# Nanobody replacements against a Bosea DUF2513 protein

The target is a DUF2513 domain-containing protein from Bosea: MRRDMELIRAILLKLEELPARPGTVHALSIHDEELKVEDYNPKVVGEHLEMLLDAGLIISVDGELHNGSRILFQRISWQGHEFLATVRDKEIWEQTKKALRAGGVETIKAVWDIAKAIGTNELKRRTGLEV

The starting nanobody, numbered sequentially along its chain, is: QVQLQESGGGLVQAGGSLRLSCAASRSLDDFSEVNWYRQPPGMQRELVATIFRDGGTDYADSVKGRFTISRDRARNTVYLQMNSLKPEDTGVYYCNALLPIGPGTRHYSYWGQGTQVTVSS

A model of the two together, with the target as the first chain:
Amino acid sequence: MRRDMELIRAILLKLEELPARPGTVHALSIHDEELKVEDYNPKVVGEHLEMLLDAGLIISVDGELHNGSRILFQRISWQGHEFLATVRDKEIWEQTKKALRAGGVETIKAVWDIAKAIGTNELKRRTGLEV
Amino acid sequence: QVQLQESGGGLVQAGGSLRLSCAASRSLDDFSEVNWYRQPPGMQRELVATIFRDGGTDYADSVKGRFTISRDRARNTVYLQMNSLKPEDTGVYYCNALLPIGPGTRHYSYWGQGTQVTVSS
């Protein structure tokens, strides 16, 4: 199944908006409004939820998407928040996508590494500080 | 608060059967779903079976046709009938219940302490 990094980012942004409290979970379906992403059918969203679980970017009760559709979502992991922080800025994200198209590699690790590099360069440009 | 107490675990030979019980301290109709999980030795907890408030059920592929989840509302108890047991079914079995919080998707998640199932070859 082909990764869609735009969808990965969109799913993480949606999950970030869910309230988190100790001792609670979100019982989510790929058909719920909370997981609706424009122009993506729910089955493709489900496949990307599985990728997020496998990559350790989101945490669920048992690490599984049940029957391709249901997840007991607990939280975005520390690594998931770091990834999202890196790709949240739209300018950095657009530059990251351009670099990925030129290199032909669209793994989560590659996206993360490229976005971090672009973000570091942009910080230097904006502040004049060596980072 | 919710208490869940599992019972019915034990040692059984391969091909045998066990029935697990999960007694809840409140009405089963308050939960959106009640689940059985298992934790095999040295592995992560995995979902085995679900019974939803409306009576619908769902199963992990590894147990379909061998395990049956059911309930007795009068006794606030959920059961897992386990037939044709295999050594790979060995583990601690946990009852889990989800209590909805308001209109959204958030639930309290309650767990029992677990009951050991050991299937000898």

All structures here are predicted, and each verdict on binding is computed from their interfaces rather than measured.

## Round 1: leucine 98 to phenylalanine

Leu98, in the binder's CDR3, rests against the target's Leu72. With phenylalanine there, the design is predicted to bind far worse than the starting one, which stays. The variant finds no reliable placement on the target, perhaps because the ring is too bulky for this spot.

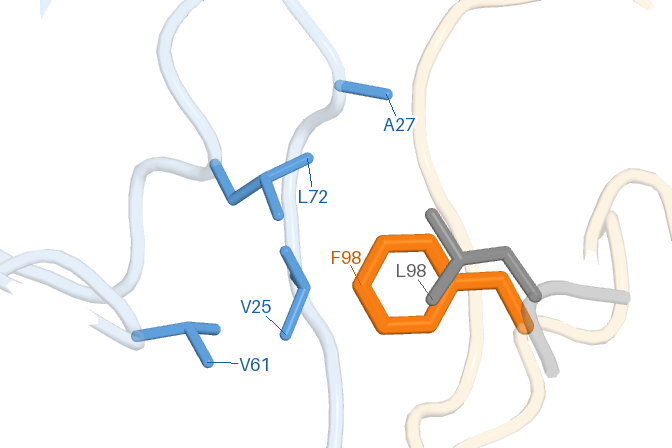
Leucine 98 to phenylalanine, with the old side chain gray, the new one orange, and target Val25, Ala27, Val61 and Leu72 blue. Dashes in these pictures mark polar contacts in a single prediction; the text counts only contacts that most of the models share.

## Round 2: threonine 57 to isoleucine, serine 109 to asparagine

Thr57 in CDR2 has no lasting contact with the target, while Ser109 in CDR3 makes a main-chain hydrogen bond to target Gly23 and leans on Val25. The pair comes out ahead in the prediction, and both replacements are carried forward. Asn109 repeats the serine's contacts and Ile57 gains none, so the contacts neither explain the gain nor assign it to either change.

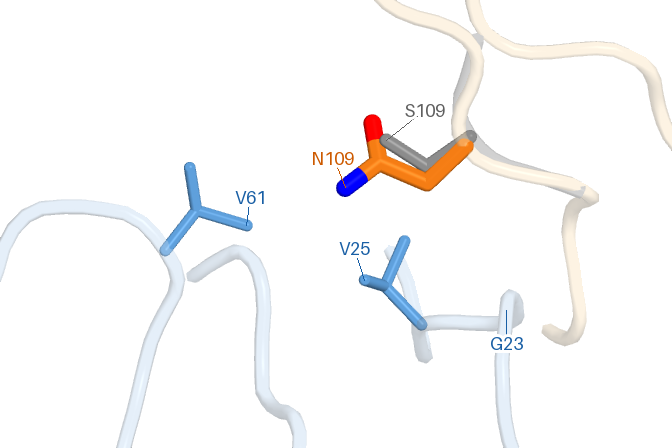
Serine 109 to asparagine, with target Gly23, Val25 and Val61.

## Round 3: histidine 107 to glutamine

The binder's His107 pairs its backbone with that of Val25, on a target strand. Glutamine scores about level with the best design so far and is not kept. It preserves the hydrogen bond, which needs no particular side chain, and its added packing on target Val25 and Ala27 brings no evident benefit.

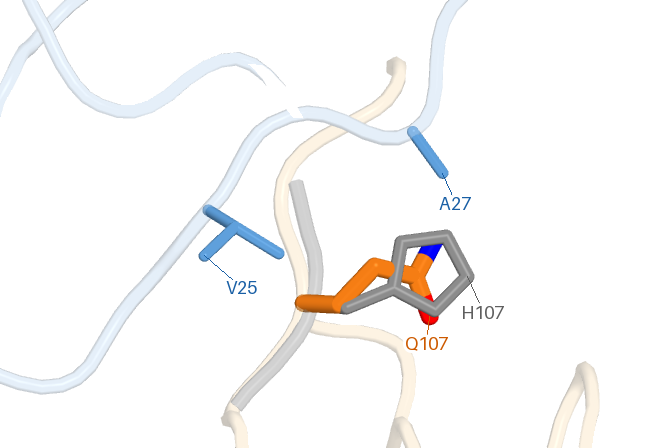
Histidine 107 to glutamine, with target Val25 and Ala27.

## Round 4: phenylalanine 52 to arginine, tyrosine 108 to glycine

Two binder aromatics change together: Phe52, which lies against target Arg70, and Tyr108, which covers target Thr24. The result is computed to be unfavorable and is dropped. Arg52 brings a positive charge close to Arg70, and Gly108 only grazes target Gly23. Repulsion, lost packing or both could be responsible.

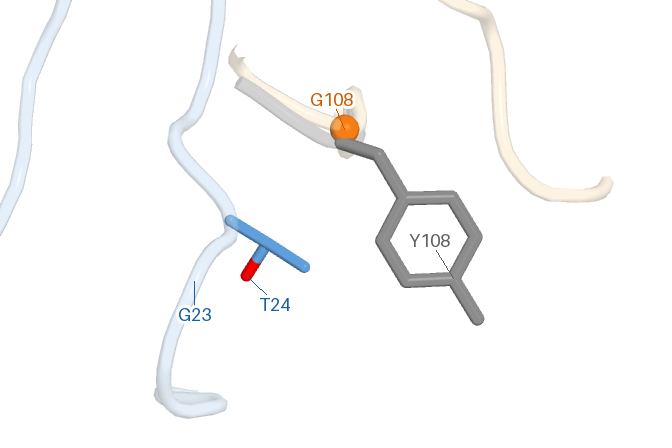
Tyrosine 108 to glycine, with target Gly23 and Thr24.

## Round 5: glutamate 33 to glutamine

Glu33 in CDR1 forms a salt bridge with target Arg70. Its neutral counterpart is predicted to bind better and joins the best design so far. The bridge is gone and Gln33 merely brushes target Leu72, so the contacts offer no explanation. Possibly, stripping water from the carboxylate costs more than the bridge repays.

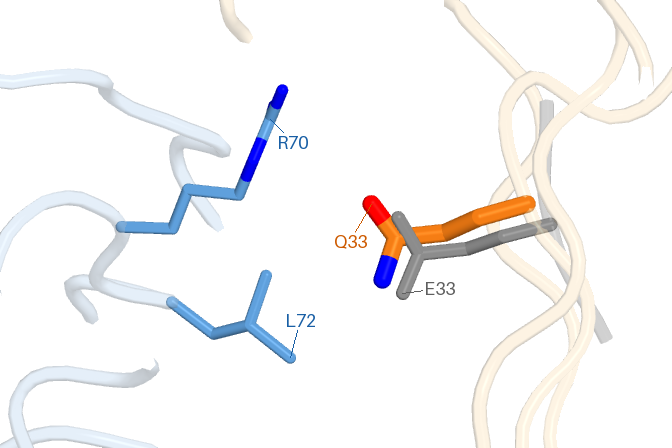
Glutamate 33 to glutamine, with target Arg70 and Leu72.

## Round 6: phenylalanine 52 to tryptophan

The binder's Phe52, resting on target Arg70, now changes alone. Tryptophan scores below the best design so far, so phenylalanine stays. The indole still meets Arg70 but finds no new partner, and its extra bulk may be harder to accommodate.

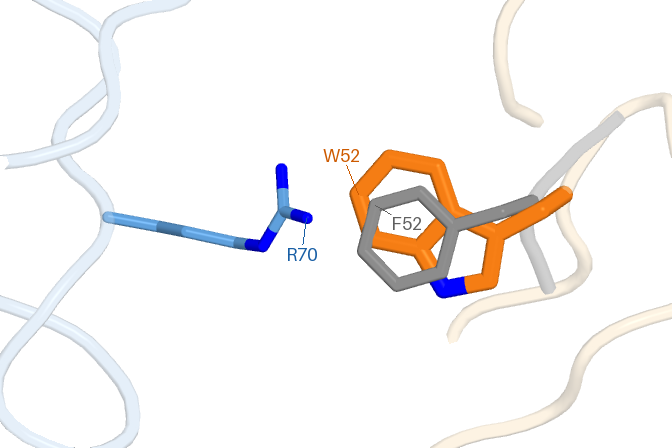
Phenylalanine 52 to tryptophan, with target Arg70.

## Round 7: leucine 98 to phenylalanine, arginine 106 to lysine

In CDR3, Leu98 touches target Leu72, while Arg106 lies against target Thr24, His26 and the similarly charged Arg21. This combination comes out far behind in the prediction and is discarded. No dependable binding mode emerges. Phenylalanine did the same alone in round 1, so we learn little about the lysine.

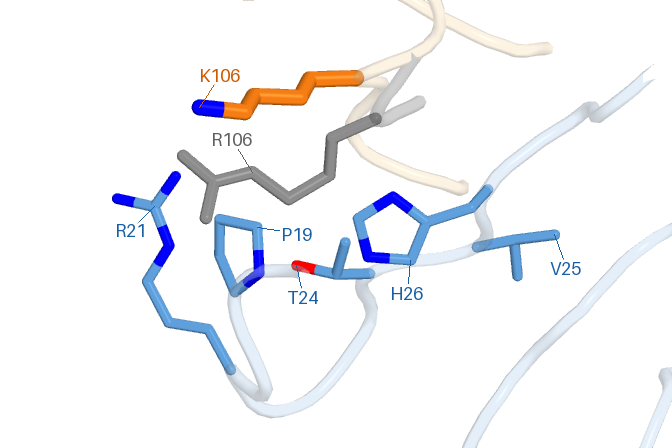
Arginine 106 to lysine, with target Pro19, Arg21, Thr24, Val25 and His26.

## Round 8: histidine 107 to glutamine

This replacement returns with Gln33 now in the binder, where His107 still pairs with the backbone of target Val25. The prediction is essentially unchanged, and histidine remains. Gln107 keeps that bond and a contact with target Ala27, and adds packing on Val25, while binder Arg106 slips off target Arg21. These small shifts may cancel or simply matter little.

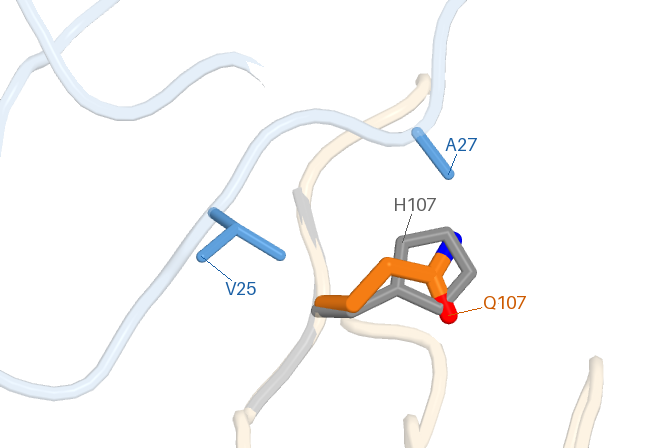
Histidine 107 to glutamine, beside target Val25 and Ala27.

## Round 9: isoleucine 101 to glutamate, arginine 106 to lysine

Both binder residues touch target Thr24, and Arg106 also reaches Arg21 and His26. The double replacement is predicted to bind worse and is set aside. Glu101 has no stable partner, while Lys106 stops packing against Arg21 yet stays near its positive charge. The likely cost is lost packing with no relief from repulsion, though it cannot be divided between the two.

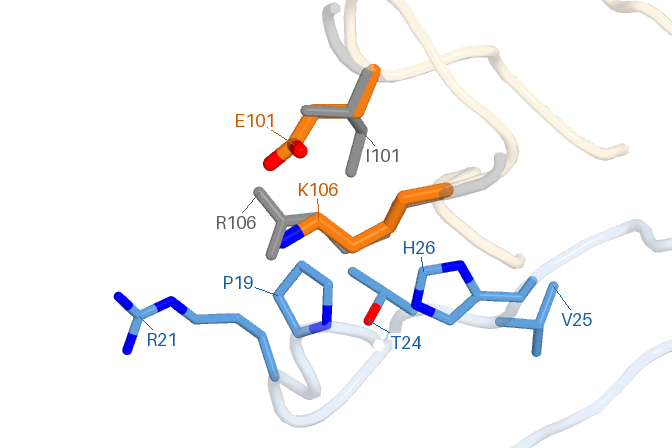
Isoleucine 101 to glutamate and arginine 106 to lysine, with target Pro19, Arg21, Thr24, Val25 and His26.

## Round 10: asparagine 109 to tryptophan

The binder's Asn109 holds the backbone of target Gly23 and sits against Val25. Tryptophan scores far below the best design so far and is rejected. It spreads over target Thr24, Val25 and Val61, but the backbone bond disappears and binder Trp111 loses its own contact with Val61. The large ring seems to make room by disturbing more valuable interactions.

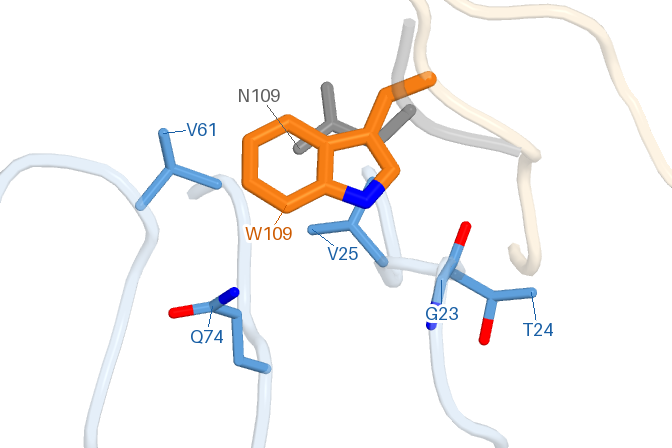
Asparagine 109 to tryptophan, with target Gly23, Thr24, Val25, Val61 and Gln74.

## Round 11: aspartate 58 to asparagine, tyrosine 108 to arginine

Asp58 in CDR2 hydrogen-bonds to target Asn67, and Tyr108 in CDR3 rests on target Thr24. Together the replacements are computed to be strongly unfavorable, and neither is kept. Asn58 retains the bond, but Arg108 only skims target Gly23 and Thr24. Losing the ring may matter, as may making the binder more positive at a site that includes target Arg21 and Arg70.

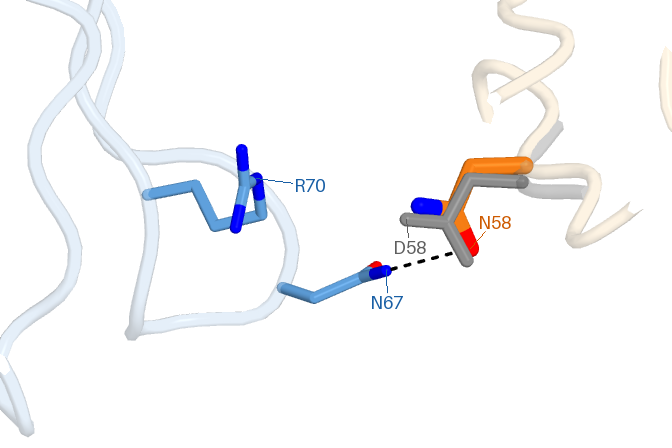
Aspartate 58 to asparagine, with target Asn67 and Arg70.

## Round 12: arginine 106 to tryptophan

The binder's Arg106 packs against target Arg21, Thr24 and His26, keeping two positive charges close. Tryptophan comes out ahead in the prediction and is carried forward. It keeps those partners, reaches target Pro19 and hydrogen-bonds to Thr24, while binder Thr105 settles onto target Ala27. A broad, neutral ring probably suits this patch because it extends the packing and removes the repulsion.

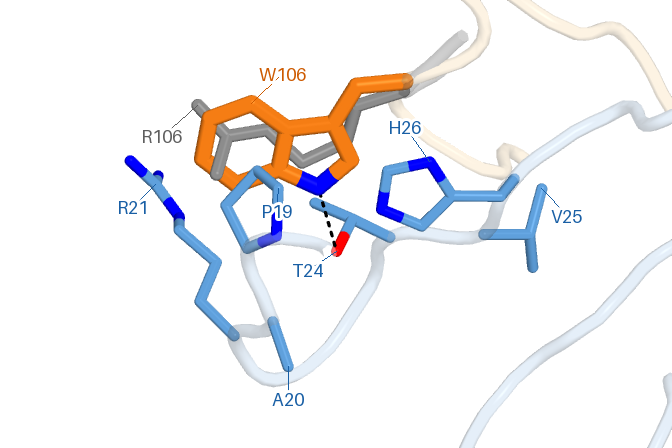
Arginine 106 to tryptophan, with target Pro19, Ala20, Arg21, Thr24, Val25 and His26.

## Round 13: leucine 98 to isoleucine

The binder's Leu98 now touches both Val25 and Leu72 of the target. Its isomer is predicted to bind far worse, so leucine stays. Ile98 reaches the same residues and some packing appears elsewhere, but binder Asp58 loses its bonds to target Asn67 and Arg70, and binder Thr105 its packing on Ala27. Branching nearer the backbone may shift how the whole nanobody sits.

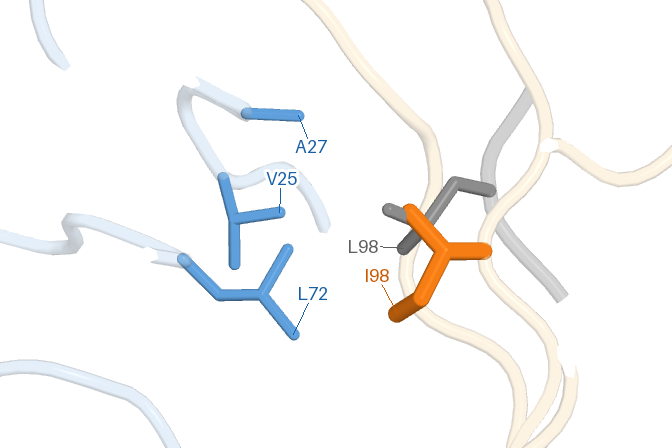
Leucine 98 to isoleucine, with target Val25, Ala27 and Leu72.

## Round 14: leucine 98 to arginine

The same leucine, against target Val25 and Leu72, gives way to a long, charged side chain. The variant falls far behind in the prediction and is dropped. It cannot be placed on the target with any certainty, plausibly because this nonpolar patch offers nothing to compensate a buried charge.

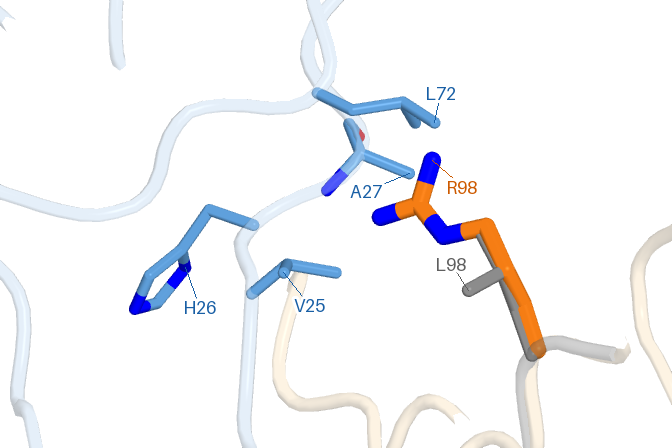
Leucine 98 to arginine, overlaid on the earlier design's pose, with target Val25, His26, Ala27 and Leu72.

## Round 15: asparagine 35 to aspartate, tyrosine 108 to isoleucine

Asn35 in CDR1 just reaches target Leu72, and the binder's Tyr108 lies on target Thr24. The pair scores below the best design so far and is not adopted. Asp35 remains marginal, and Ile108 only brushes target Gly23 and Thr24. Target Asp62 trades its hydrogen bond with binder Tyr37 for a backbone bond with Leu47. Every variant lacking Tyr108 has weakened the Thr24 contact, which suggests the ring matters, but each carried a second replacement.

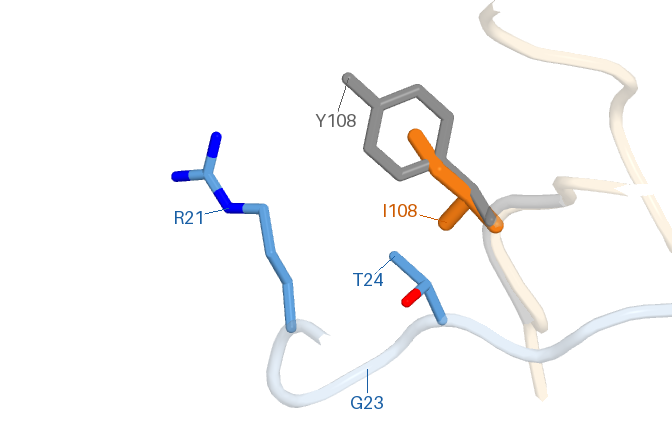
Tyrosine 108 to isoleucine, with target Arg21, Gly23 and Thr24.

## Round 16: histidine 107 to phenylalanine

In the best design so far, His107 contributes its backbone bond to target Val25. Phenylalanine is computed to be unfavorable, and histidine is retained. The bond survives and the ring meets target Ala27, but binder Thr105 loses its hydrogen bond to His26 and its packing on Ala27, and binder Leu98 leaves target Leu72. Since glutamine was tolerated, the larger, nonpolar ring may be crowding its neighbors.

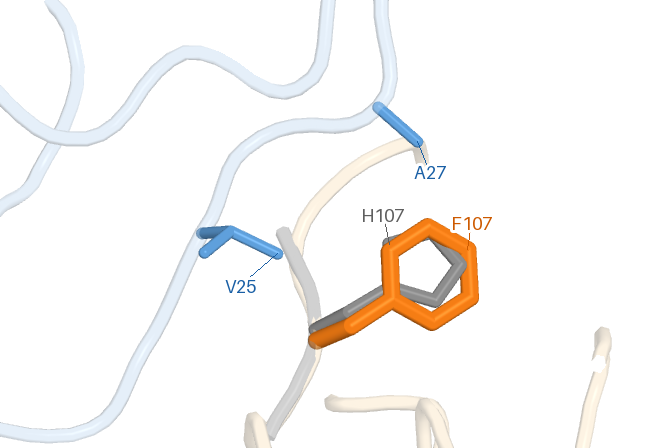
Histidine 107 to phenylalanine, with target Val25 and Ala27.

## Round 17: threonine 105 to arginine

The binder's Thr105 hydrogen-bonds to target His26, pairs with the backbone of Ala27, and nestles against Ala27, Leu28 and Glu34. Arginine is predicted to bind much worse and is discarded. It forms salt bridges with target Asp32 and Glu34, but the His26 bond goes. Binder Leu98 also loses target Val25, while Ile101 loses its packing on target Thr24 and Trp106 its hydrogen bond there. The new ion pairs apparently cannot repay a loosened CDR3.

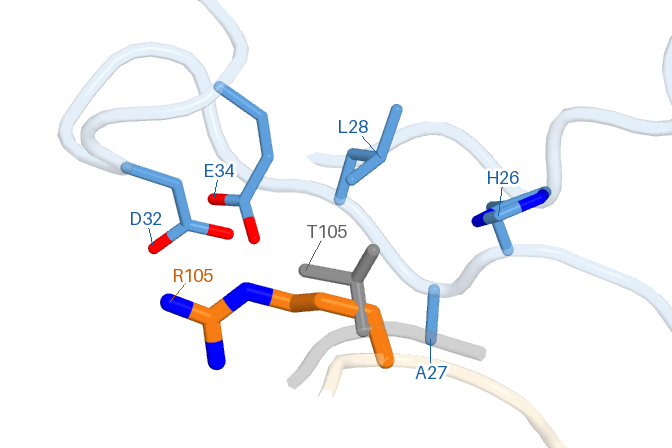
Threonine 105 to arginine, with target His26, Ala27, Leu28, Asp32 and Glu34.

## Round 18: leucine 98 to proline

Proline takes the place of the binder leucine that spans target Val25 and Leu72. It scores far below the best design so far, which stands. Pro98 keeps only Leu72, binder Asp58 releases target Asn67 and Arg70, and binder Ile101 leaves target Thr24. The short, rigid ring probably underfills the site and distorts the base of CDR3.

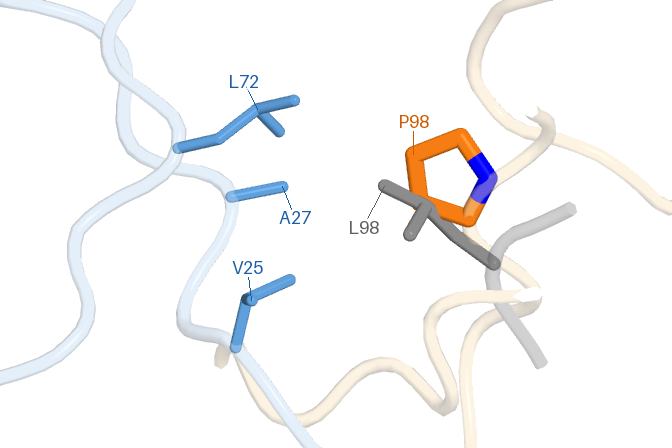
Leucine 98 to proline, with target Val25, Ala27 and Leu72.

## The resulting design

The overall best comes from round 12 and is predicted to bind far better than the start, with a confidently modelled interface. It carries threonine 57 to isoleucine, serine 109 to asparagine, glutamate 33 to glutamine and arginine 106 to tryptophan.

Its sequence is: QVQLQESGGGLVQAGGSLRLSCAASRSLDDFSQVNWYRQPPGMQRELVATIFRDGGIDYADSVKGRFTISRDRARNTVYLQMNSLKPEDTGVYYCNALLPIGPGTWHYNYWGQGTQVTVSS

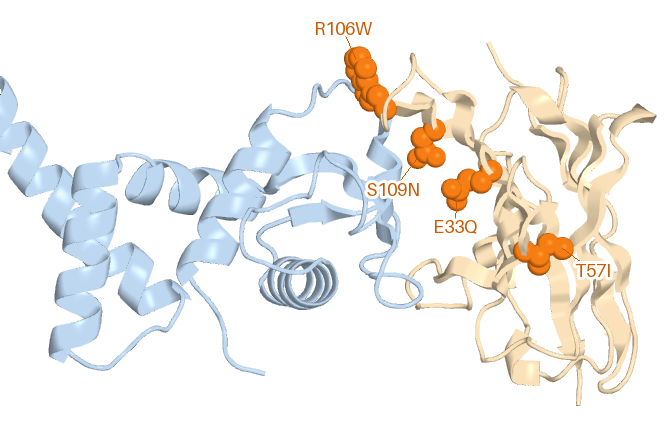
The final complex, with the target pale blue, the binder pale orange and side chains that differ from the start as orange spheres.

## What this target wants from a binder

The predictions favor a CDR3 whose backbone at 105, 107 and 109 pairs with target Ala27, Val25 and Gly23. Modest, polar side chains suit these positions: threonine at 105, histidine or glutamine at 107, and asparagine or serine at 109. Between them, aromatics face target Thr24, with tryptophan preferred at 106 and, less certainly, tyrosine at 108. Binder position 98 appears to need leucine's particular shape against target Val25 and Leu72.

Around target Arg70, the favored binder has neutral Gln33, phenylalanine at 52 and Asp58, which also bonds to target Asn67. Framework residues Tyr37, Leu47 and Trp111 cover target Val61, Asp62 and His66, though they were never varied.

The predictions argue against extra bulk at binder positions 52, 107 and 109, arginine at 98 or 105, and probably positive charge beside the target's arginines. They favor new contacts only when the existing backbone pairing and packing survive.